# Fitting a nanobody to an MBL fold metallo-hydrolase

On the surface of this MBL fold metallo-hydrolase from Actinomycetes, a helix with exposed hydrophobic side chains lies near several loops and a small cluster of charged residues. Our binder, a 123-residue nanobody, covers this area with its three CDR loops and part of its framework.

The target sequence: MTRRLPDISAGSALTLHVAGRRIELLHPGRPAHTTGDLIAWLPEERVLFSGDLVFAGLTPLVFMGSVDGALAAVDWLESLQPDVVVPGHGPVLTATGITRVLDEHRRYYRLLLDTAQDGLSRGLTPLQAARQVDLGEFTDWADAERIVLNLHRVYADHAGRDFDVIAAFGDAVAWLGHPMHTSV

The starting nanobody: QVQLVESGGGLVQAGGSLRLSCAASGRLTDDFLVGWFRQAPGKERESVAAIFWFDGSAHYADSVKGRFTISRDNSKNTVYLQMNSLKPEDTAVYYCAALNLSPTVRSGERFYWGQGTQVTVSS

Here is the predicted structure of the unmutated complex.
Amino acid sequence: MTRRLPDISAGSALTLHVAGRRIELLHPGRPAHTTGDLIAWLPEERVLFSGDLVFAGLTPLVFMGSVDGALAAVDWLESLQPDVVVPGHGPVLTATGITRVLDEHRRYYRLLLDTAQDGLSRGLTPLQAARQVDLGEFTDWADAERIVLNLHRVYADHAGRDFDVIAAFGDAVAWLGHPMHTSV
Amino acid sequence: QVQLVESGGGLVQAGGSLRLSCAASGRLTDDFLVGWFRQAPGKERESVAAIFWFDGSAHYADSVKGRFTISRDNSKNTVYLQMNSLKPEDTAVYYCAALNLSPTVRSGERFYWGQGTQVTVSS
Repeated sequence: MTRRLPDISAGSALTLHVAGRRIELLHPGRPAHTTGDLIAWLPEERVLFSGDLVFAGLTPLVFMGSVDGALAAVDWLESLQPDVVVPGHGPVLTATGITRVLDEHRRYYRLLLDTAQDGLSRGLTPLQAARQVDLGEFTDWADAERIVLNLHRVYADHAGRDFDVIAAFGDAVAWLGHPMHTSV
Repeated sequence: QVQLVESGGGLVQAGGSLRLSCAASGRLTDDFLVGWFRQAPGKERESVAAIFWFDGSAHYADSVKGRFTISRDNSKNTVYLQMNSLKPEDTAVYYCAALNLSPTVRSGERFYWGQGTQVTVSS
């Protein structure tokens, strides 16, 4: 057996000491928002700089990473028990705001996974699945391009196929119902 | 706000080449996915080629791989489609499209289309 360690793995860390502060640079150990996500954790201050693993008040984008990985990353971030989360986008989170936003992410990622599972079992394309999903609490979050792109990611991951940018872009356009006007 | 203006279409014989340009009036930030669509008469529009602005990575529909090349000039805020070995089946109106993938963008600033440029390939 040839041993080849990954460049980055779950729990991989670089520890820095800057002006007396301990800073841990951590990777979630698998693709999540992207393939190279990185957080900064200050364990003594209990401050977490999450990068785009957390979108406070915004719909996450995960089509360049992994929805399963993003869901696992939420659990991982919560396990650090931060007092403060500085997200990649949106306001700083404290106290119940941390729990609320992490739970919102968890529910959204679950919706993507459930929608894809149902669509695959019924022979629906990602676009057809996107058109049938009940967004519920995420209705005001809904962005046709975003959910369609995210579902293309989940479908590709389930099939063990590469993400097809052309198909995803085409379906995002079809979702908007904007045929490029051909006559004028 | 971004406006897209295509140019470079025309009539060409099969086997010939054309280069389409798409000039953007507003800034295309690294969050953009920019590409070309085409629509032939009586047919559904289809995505032809796309490029991620942040790293310039290019993607193509199977029907045009090896014949078409998408590229960008970041300093001119312009996207190009070099079309070689053209076939009558490539006859269509070609549209430039840009999608802003930023999670913070308002709805009216997310998706932009050009007016199209006609490409006609004669046999």

Every structure and binding effect here is a computed prediction, presumably a reasonable guess, but never a measurement. Residues are numbered sequentially along each chain, without an antibody numbering scheme. Each candidate is built on, and compared with, the best design so far, which we call the working design.

## The face against the helix

The first candidate carries Leu99Val in CDR3, where the original leucine rests against the target's Glu145 and Phe169. The predicted effect on binding is strongly unfavorable. Valine still meets Phe169 but no longer reaches Glu145. Both side chains are hydrophobic, so the shorter, beta-branched shape is the likely problem.

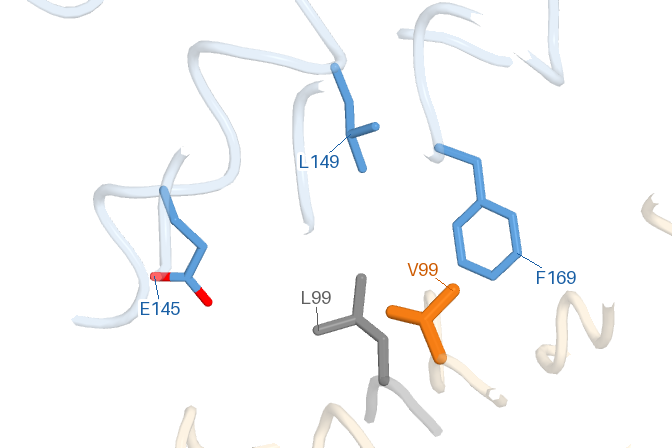
Leu99Val beside target Glu145, Leu149 and Phe169, with the old side chain in gray, the new one in orange and target residues in blue. The close-ups each come from a single predicted structure, whose polar contacts are dashed; the description keeps to bonds found in a majority of the models.

The next candidate combines Leu99Val with Ala50Val in CDR2, whose alanine also touches target Phe169. Introducing the pair is expected to lower binding sharply. No reliable placement on the target emerges, so there are no new contacts to read. Since Leu99Val is already damaging alone, the part played by Ala50Val stays unknown.

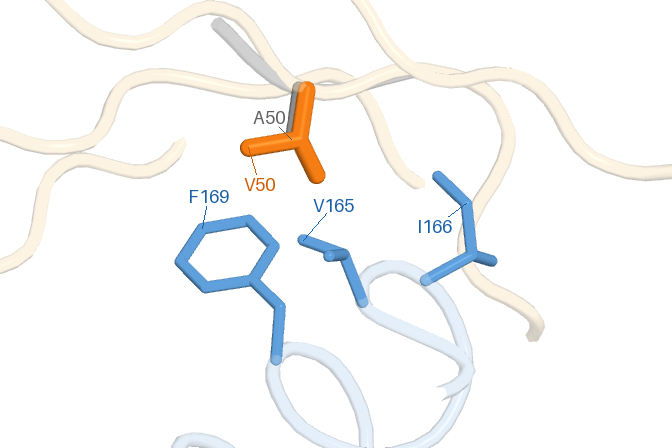
Ala50Val with target Val165, Ile166 and Phe169.

Val34Leu changes a CDR1 residue that only grazes target Phe169. Given this mutation, the nanobody will likely bind no differently. Leucine stays just as marginal to the interface, which probably explains why the extra carbon matters so little. The starting sequence remains the working design.

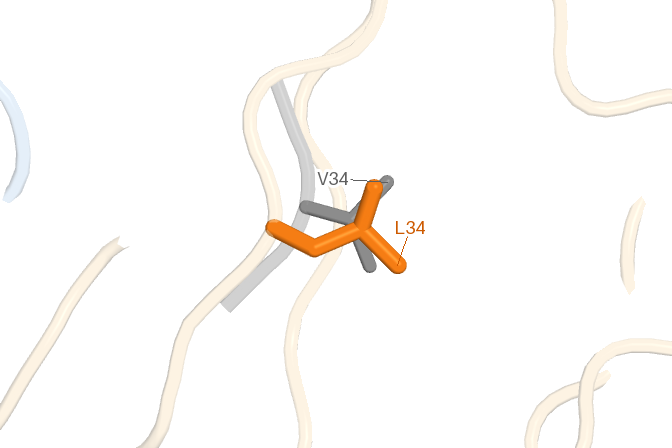
Val34Leu, with no target residue close enough to be drawn.

Next door, Leu33Ala trims a side chain that lies against target Val165 and Phe169. This is a major setback for predicted binding. Alanine hardly reaches Phe169, and elsewhere binder Trp113 loses target Met180, while binder Ser47 gains a hydrogen bond to the backbone of target Ile166. That bond apparently cannot replace the lost hydrophobic contact, and Leu33 stays.

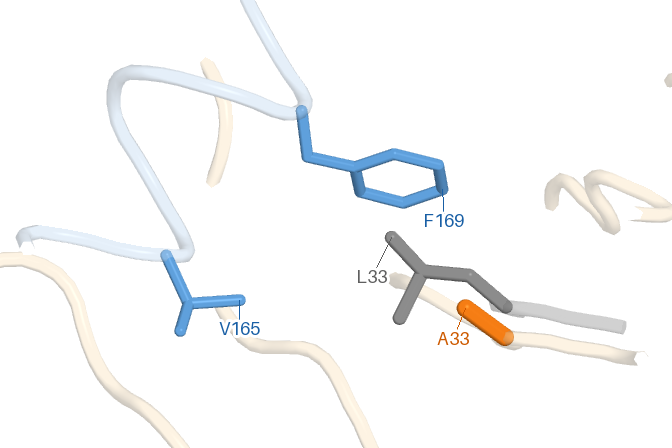
Leu33Ala with target Val165 and Phe169.

## The end of the helix and the charged patch

In CDR3, Phe111Leu replaces a ring that leans on target Val173 and Leu176. The computed effect is favorable. Leucine touches the same residues, so the contacts alone do not explain the gain, although a smaller, more flexible side chain may settle more easily against the helix. Leu111 joins the working design.

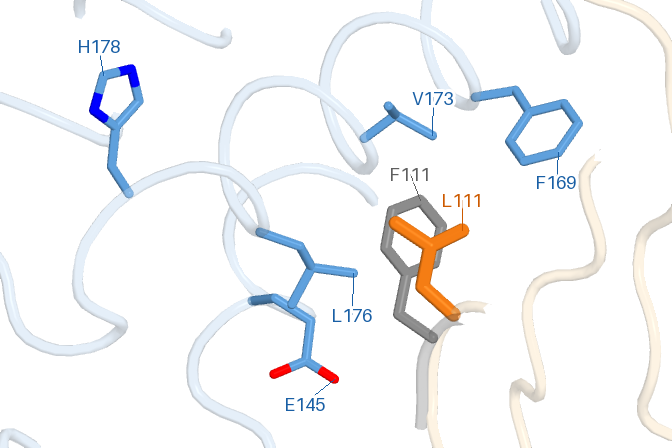
Phe111Leu among target Glu145, Phe169, Val173, Leu176 and His178.

Arg110Lys alters the neighboring residue, an arginine that forms salt bridges with target Asp143 and Glu145 and sits near the like charge of target Arg146. Introducing lysine is predicted to raise binding. It keeps the salt bridges, lies against target Glu145 and Leu176, and is no longer close to Arg146. Elsewhere, the backbone of binder Thr104 gains a hydrogen bond to Asp143, while binder Pro103 leaves target Phe55. Keeping the attraction with less repulsion is a plausible reason for the gain, and Lys110 is carried forward.

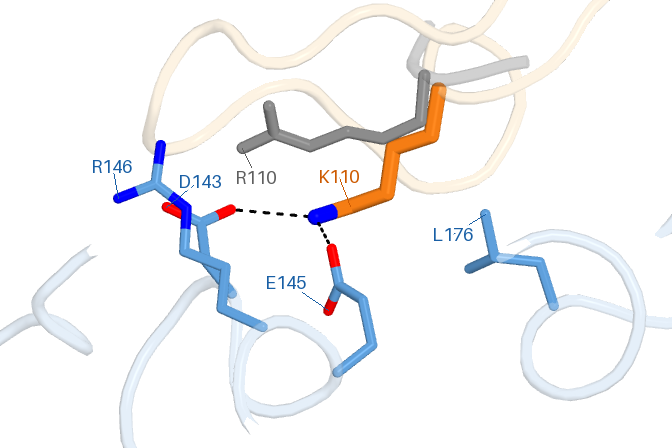
Arg110Lys with target Asp143, Glu145, Arg146 and Leu176.

## The target's loops and the space around Phe169

Leu101His changes a CDR3 leucine that touches target Phe63 and hydrogen bonds through its backbone to target Arg146. With histidine here, the nanobody is expected to bind worse. Those contacts survive, and target Leu61 is added. Binder Pro103 now meets target Phe55 and Arg146, but binder Thr104 loses its bond to target Asp143. That loss, or the cost of burying a polar imidazole among hydrophobic side chains, may outweigh the additions. The mutation is dropped.

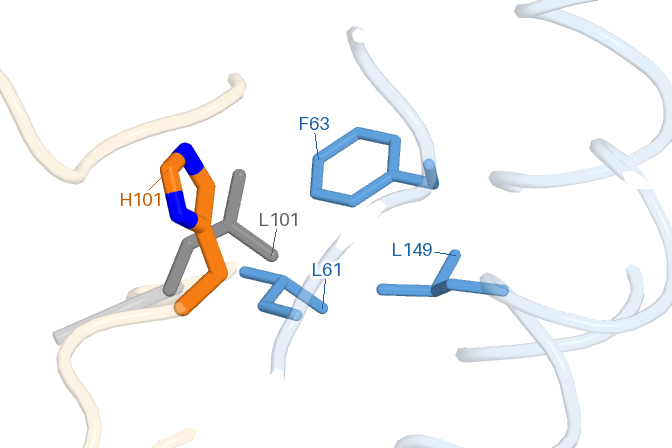
Leu101His with target Leu61, Phe63 and Leu149.

Another candidate pairs Ala50Lys with Pro103Glu. The alanine sits against target Phe169, and the proline against target Leu58 and His89. Together, the mutations are a large setback for modelled binding, and the complex has no dependable arrangement. A long, charged lysine may not fit beside Phe169, and glutamate may be repelled by target Asp143, but neither can be blamed separately. Neither is kept.

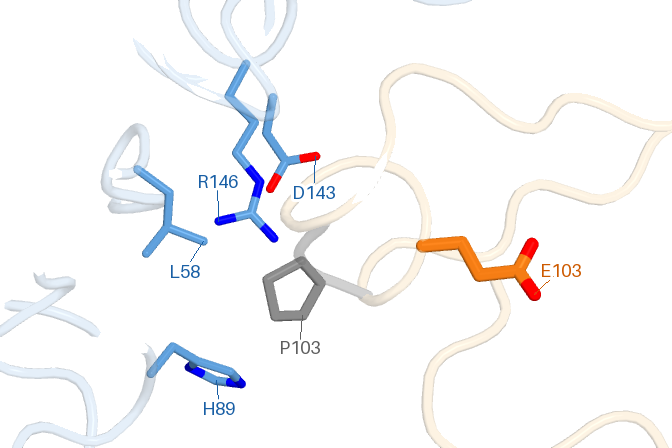
Pro103Glu, laid onto the earlier design's pose, with target Leu58, His89, Asp143 and Arg146.

Gly35Tyr puts a ring where the binder's glycine makes only glancing contact with target Phe169. The prediction is strongly unfavorable. Tyrosine itself looks well connected, touching target Ile166 and Phe169 and hydrogen bonding to the backbone of target Ile166 and Gly170. Binder Phe52 and Leu101 also reach Phe169. However, binder Leu33 loses target Val165, and binder Phe37 loses Phe169 and Gly170. The ring seems to make its contacts by disrupting an existing fit, so the glycine stays.

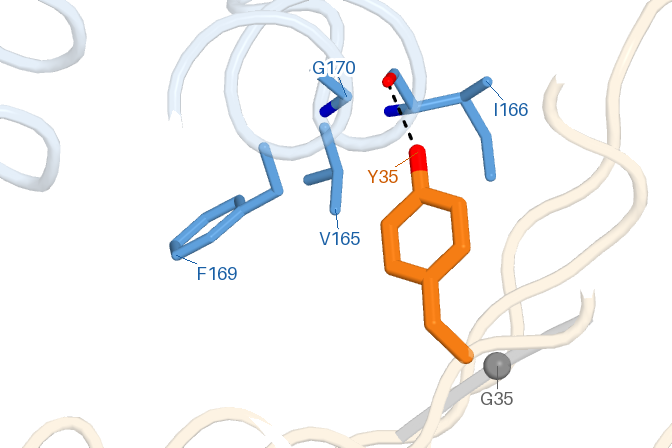
Gly35Tyr with target Val165, Ile166, Phe169 and Gly170.

## The tip of CDR3

Ser102His enlarges a binder residue that just brushes target Asp143 and Arg146. Introducing it leaves predicted binding intact. Histidine engages those residues no more than serine does, which suggests that this side chain lies mostly outside the interface. The working design is unchanged.

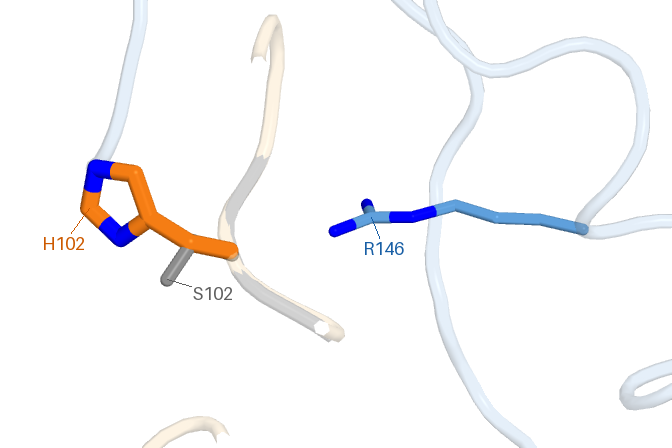
Ser102His near target Arg146.

Pro103Ile replaces the proline that nestles against target Leu58 and His89. Given isoleucine, the nanobody is predicted to bind less well. The new side chain loses those partners and only skims target Asp143, while the backbone bond from binder Thr104 to Asp143 disappears. A beta-branched residue may seat this turn poorly, and the candidate is set aside.

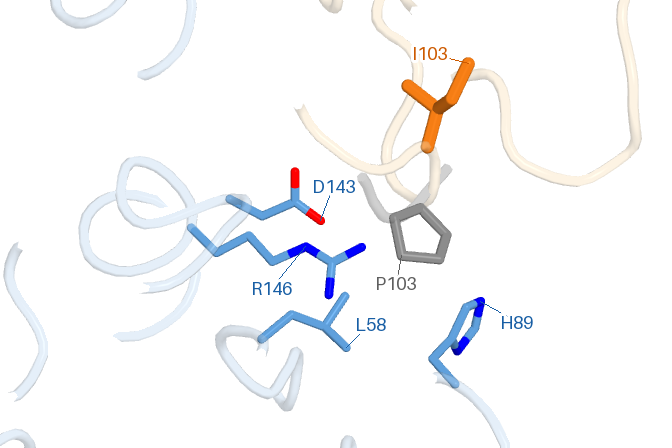
Pro103Ile with target Leu58, His89, Asp143 and Arg146.

Pro103Asn and Thr104Gly come together. The proline touches target Leu58 and His89, while the threonine touches Leu58 and makes the backbone bond to Asp143. In this binder, the pair is an improvement for computed binding. Asn103 lies against target Phe55 and Leu58 and hydrogen bonds to target Arg146. Gly104 preserves the Asp143 bond, and the backbone of binder Ser102 gains a bond to Arg146. Asparagine may supply a polar partner while glycine lets the turn adjust, though their contributions cannot be separated. Both enter the working design.

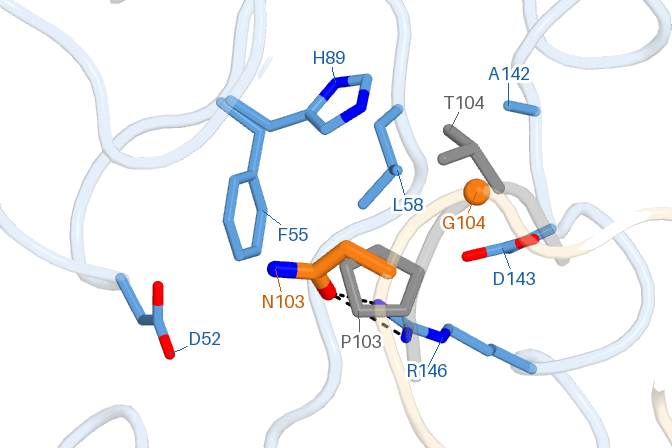
Pro103Asn and Thr104Gly with target residues including Phe55, Leu58, His89, Asp143 and Arg146.

## Around target Phe63 and Arg146

Leu101Tyr changes a leucine that now contacts target Leu61 and Phe63, with its backbone bonded to Arg146. The prediction shows essentially no effect. Tyrosine keeps all of this and extends to target Met64. Its largely hydrophobic ring may suit the patch better than histidine's does, but the added reach brings no clear benefit, so Leu101 remains.

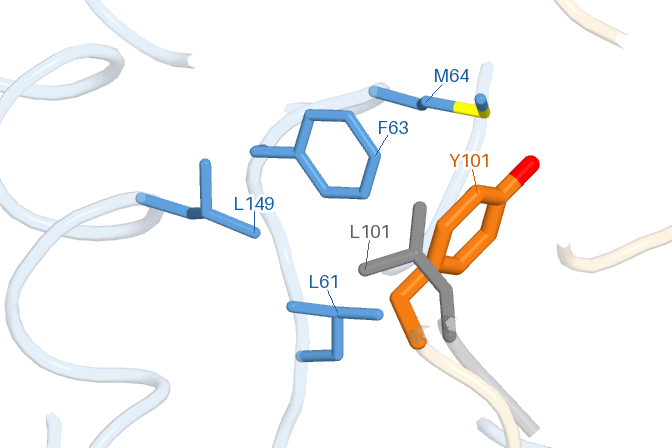
Leu101Tyr with target Leu61, Phe63, Met64 and Leu149.

In CDR2, Phe52Trp enlarges a ring set against target Phe63, Met64 and Val165. Introducing tryptophan is expected to leave binding about where it is. It holds the same partners, and binder Leu101 picks up target Leu149. Either aromatic residue seems able to cover this patch, and the working design keeps phenylalanine.

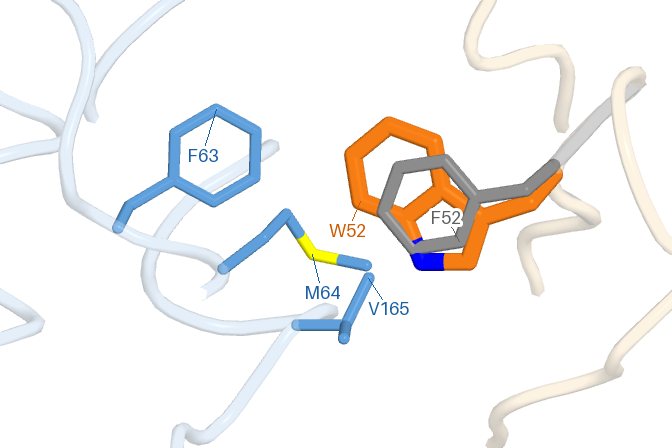
Phe52Trp with target Phe63, Met64 and Val165.

Ser102His returns in the altered CDR3, where the serine's backbone now hydrogen bonds to target Arg146. With this mutation, the modelled nanobody binds much as before. The bond is lost, and histidine has only faint contact with target Asp143 and Arg146, suggesting that this particular bond contributes little. The mutation is not adopted.

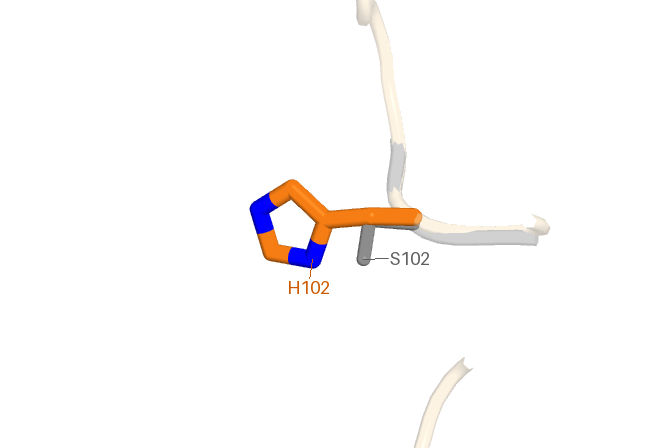
Ser102His, with no target residue near enough to be drawn.

Phe52His and Leu99Gly are tried as a pair. The phenylalanine covers target Phe63, Met64 and Val165, and the leucine meets target Phe169. The combination is a severe setback for predicted binding. His52 only grazes Val165, Gly99 has no consistent partner, and the nanobody shifts on the target. Binder Phe54 loses Met64, and binder Leu101 and Ser102 lose their backbone bonds to target Arg146. New contacts, from binder Ser47, Leu101 and Arg106 to target Ile166, Phe169 and His89 respectively, do not compensate. Removing hydrophobic bulk at both sites probably unseats the binder, though the share of each is unknown, and both are discarded.

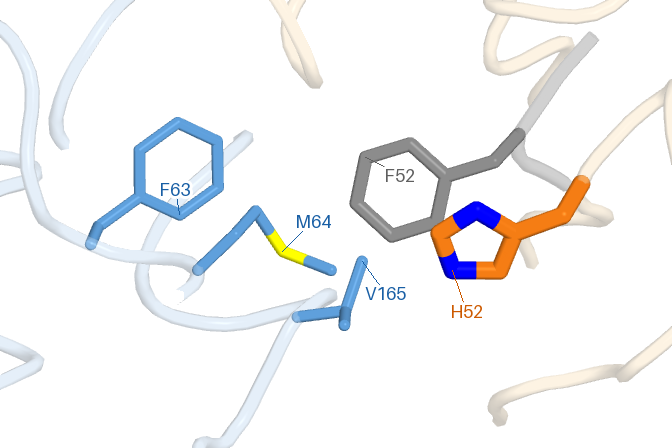
Phe52His with target Phe63, Met64 and Val165.

## The whole interface

The best design carries Pro103Asn, Thr104Gly, Arg110Lys and Phe111Leu, all in CDR3. It is predicted to bind far better than the starting nanobody, and its interface is modelled with confidence.

Its sequence: QVQLVESGGGLVQAGGSLRLSCAASGRLTDDFLVGWFRQAPGKERESVAAIFWFDGSAHYADSVKGRFTISRDNSKNTVYLQMNSLKPEDTAVYYCAALNLSNGVRSGEKLYWGQGTQVTVSS

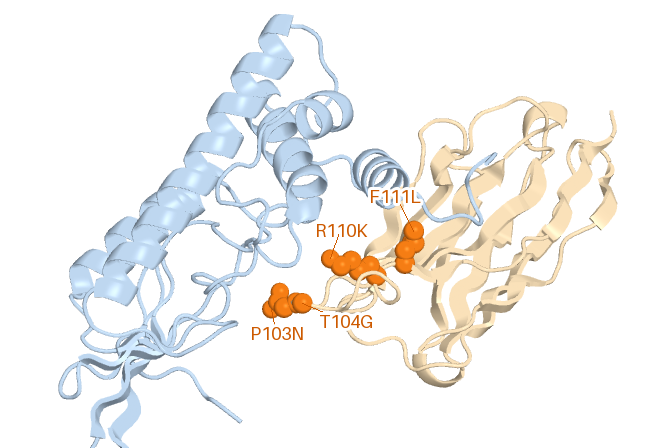
The final complex, with the target in pale blue, the binder in pale orange and side chains that differ from the start as orange spheres.

The predictions favor a close hydrophobic fit along the target helix from Val165 to Leu176. Binder Leu33, Phe37, Ala50 and Leu99 surround target Phe169, with a tiny glycine at 35, and leucine suits position 111 better than phenylalanine. Beside target Phe63, they favor large, mostly nonpolar side chains: phenylalanine or tryptophan at binder position 52, and leucine or tyrosine at 101.

At the charged patch, they favor binder Lys110 facing target Asp143 and Glu145, and an Asn103 and Gly104 turn that hydrogen bonds to target Arg146 and Asp143. Binder positions 34 and 102 tolerate the substitutions tried. The changes to avoid, by these predictions, are shortening Leu33 or Leu99, crowding position 35, placing histidine at 101 or isoleucine at 103, and combining lysine at 50 with glutamate at 103.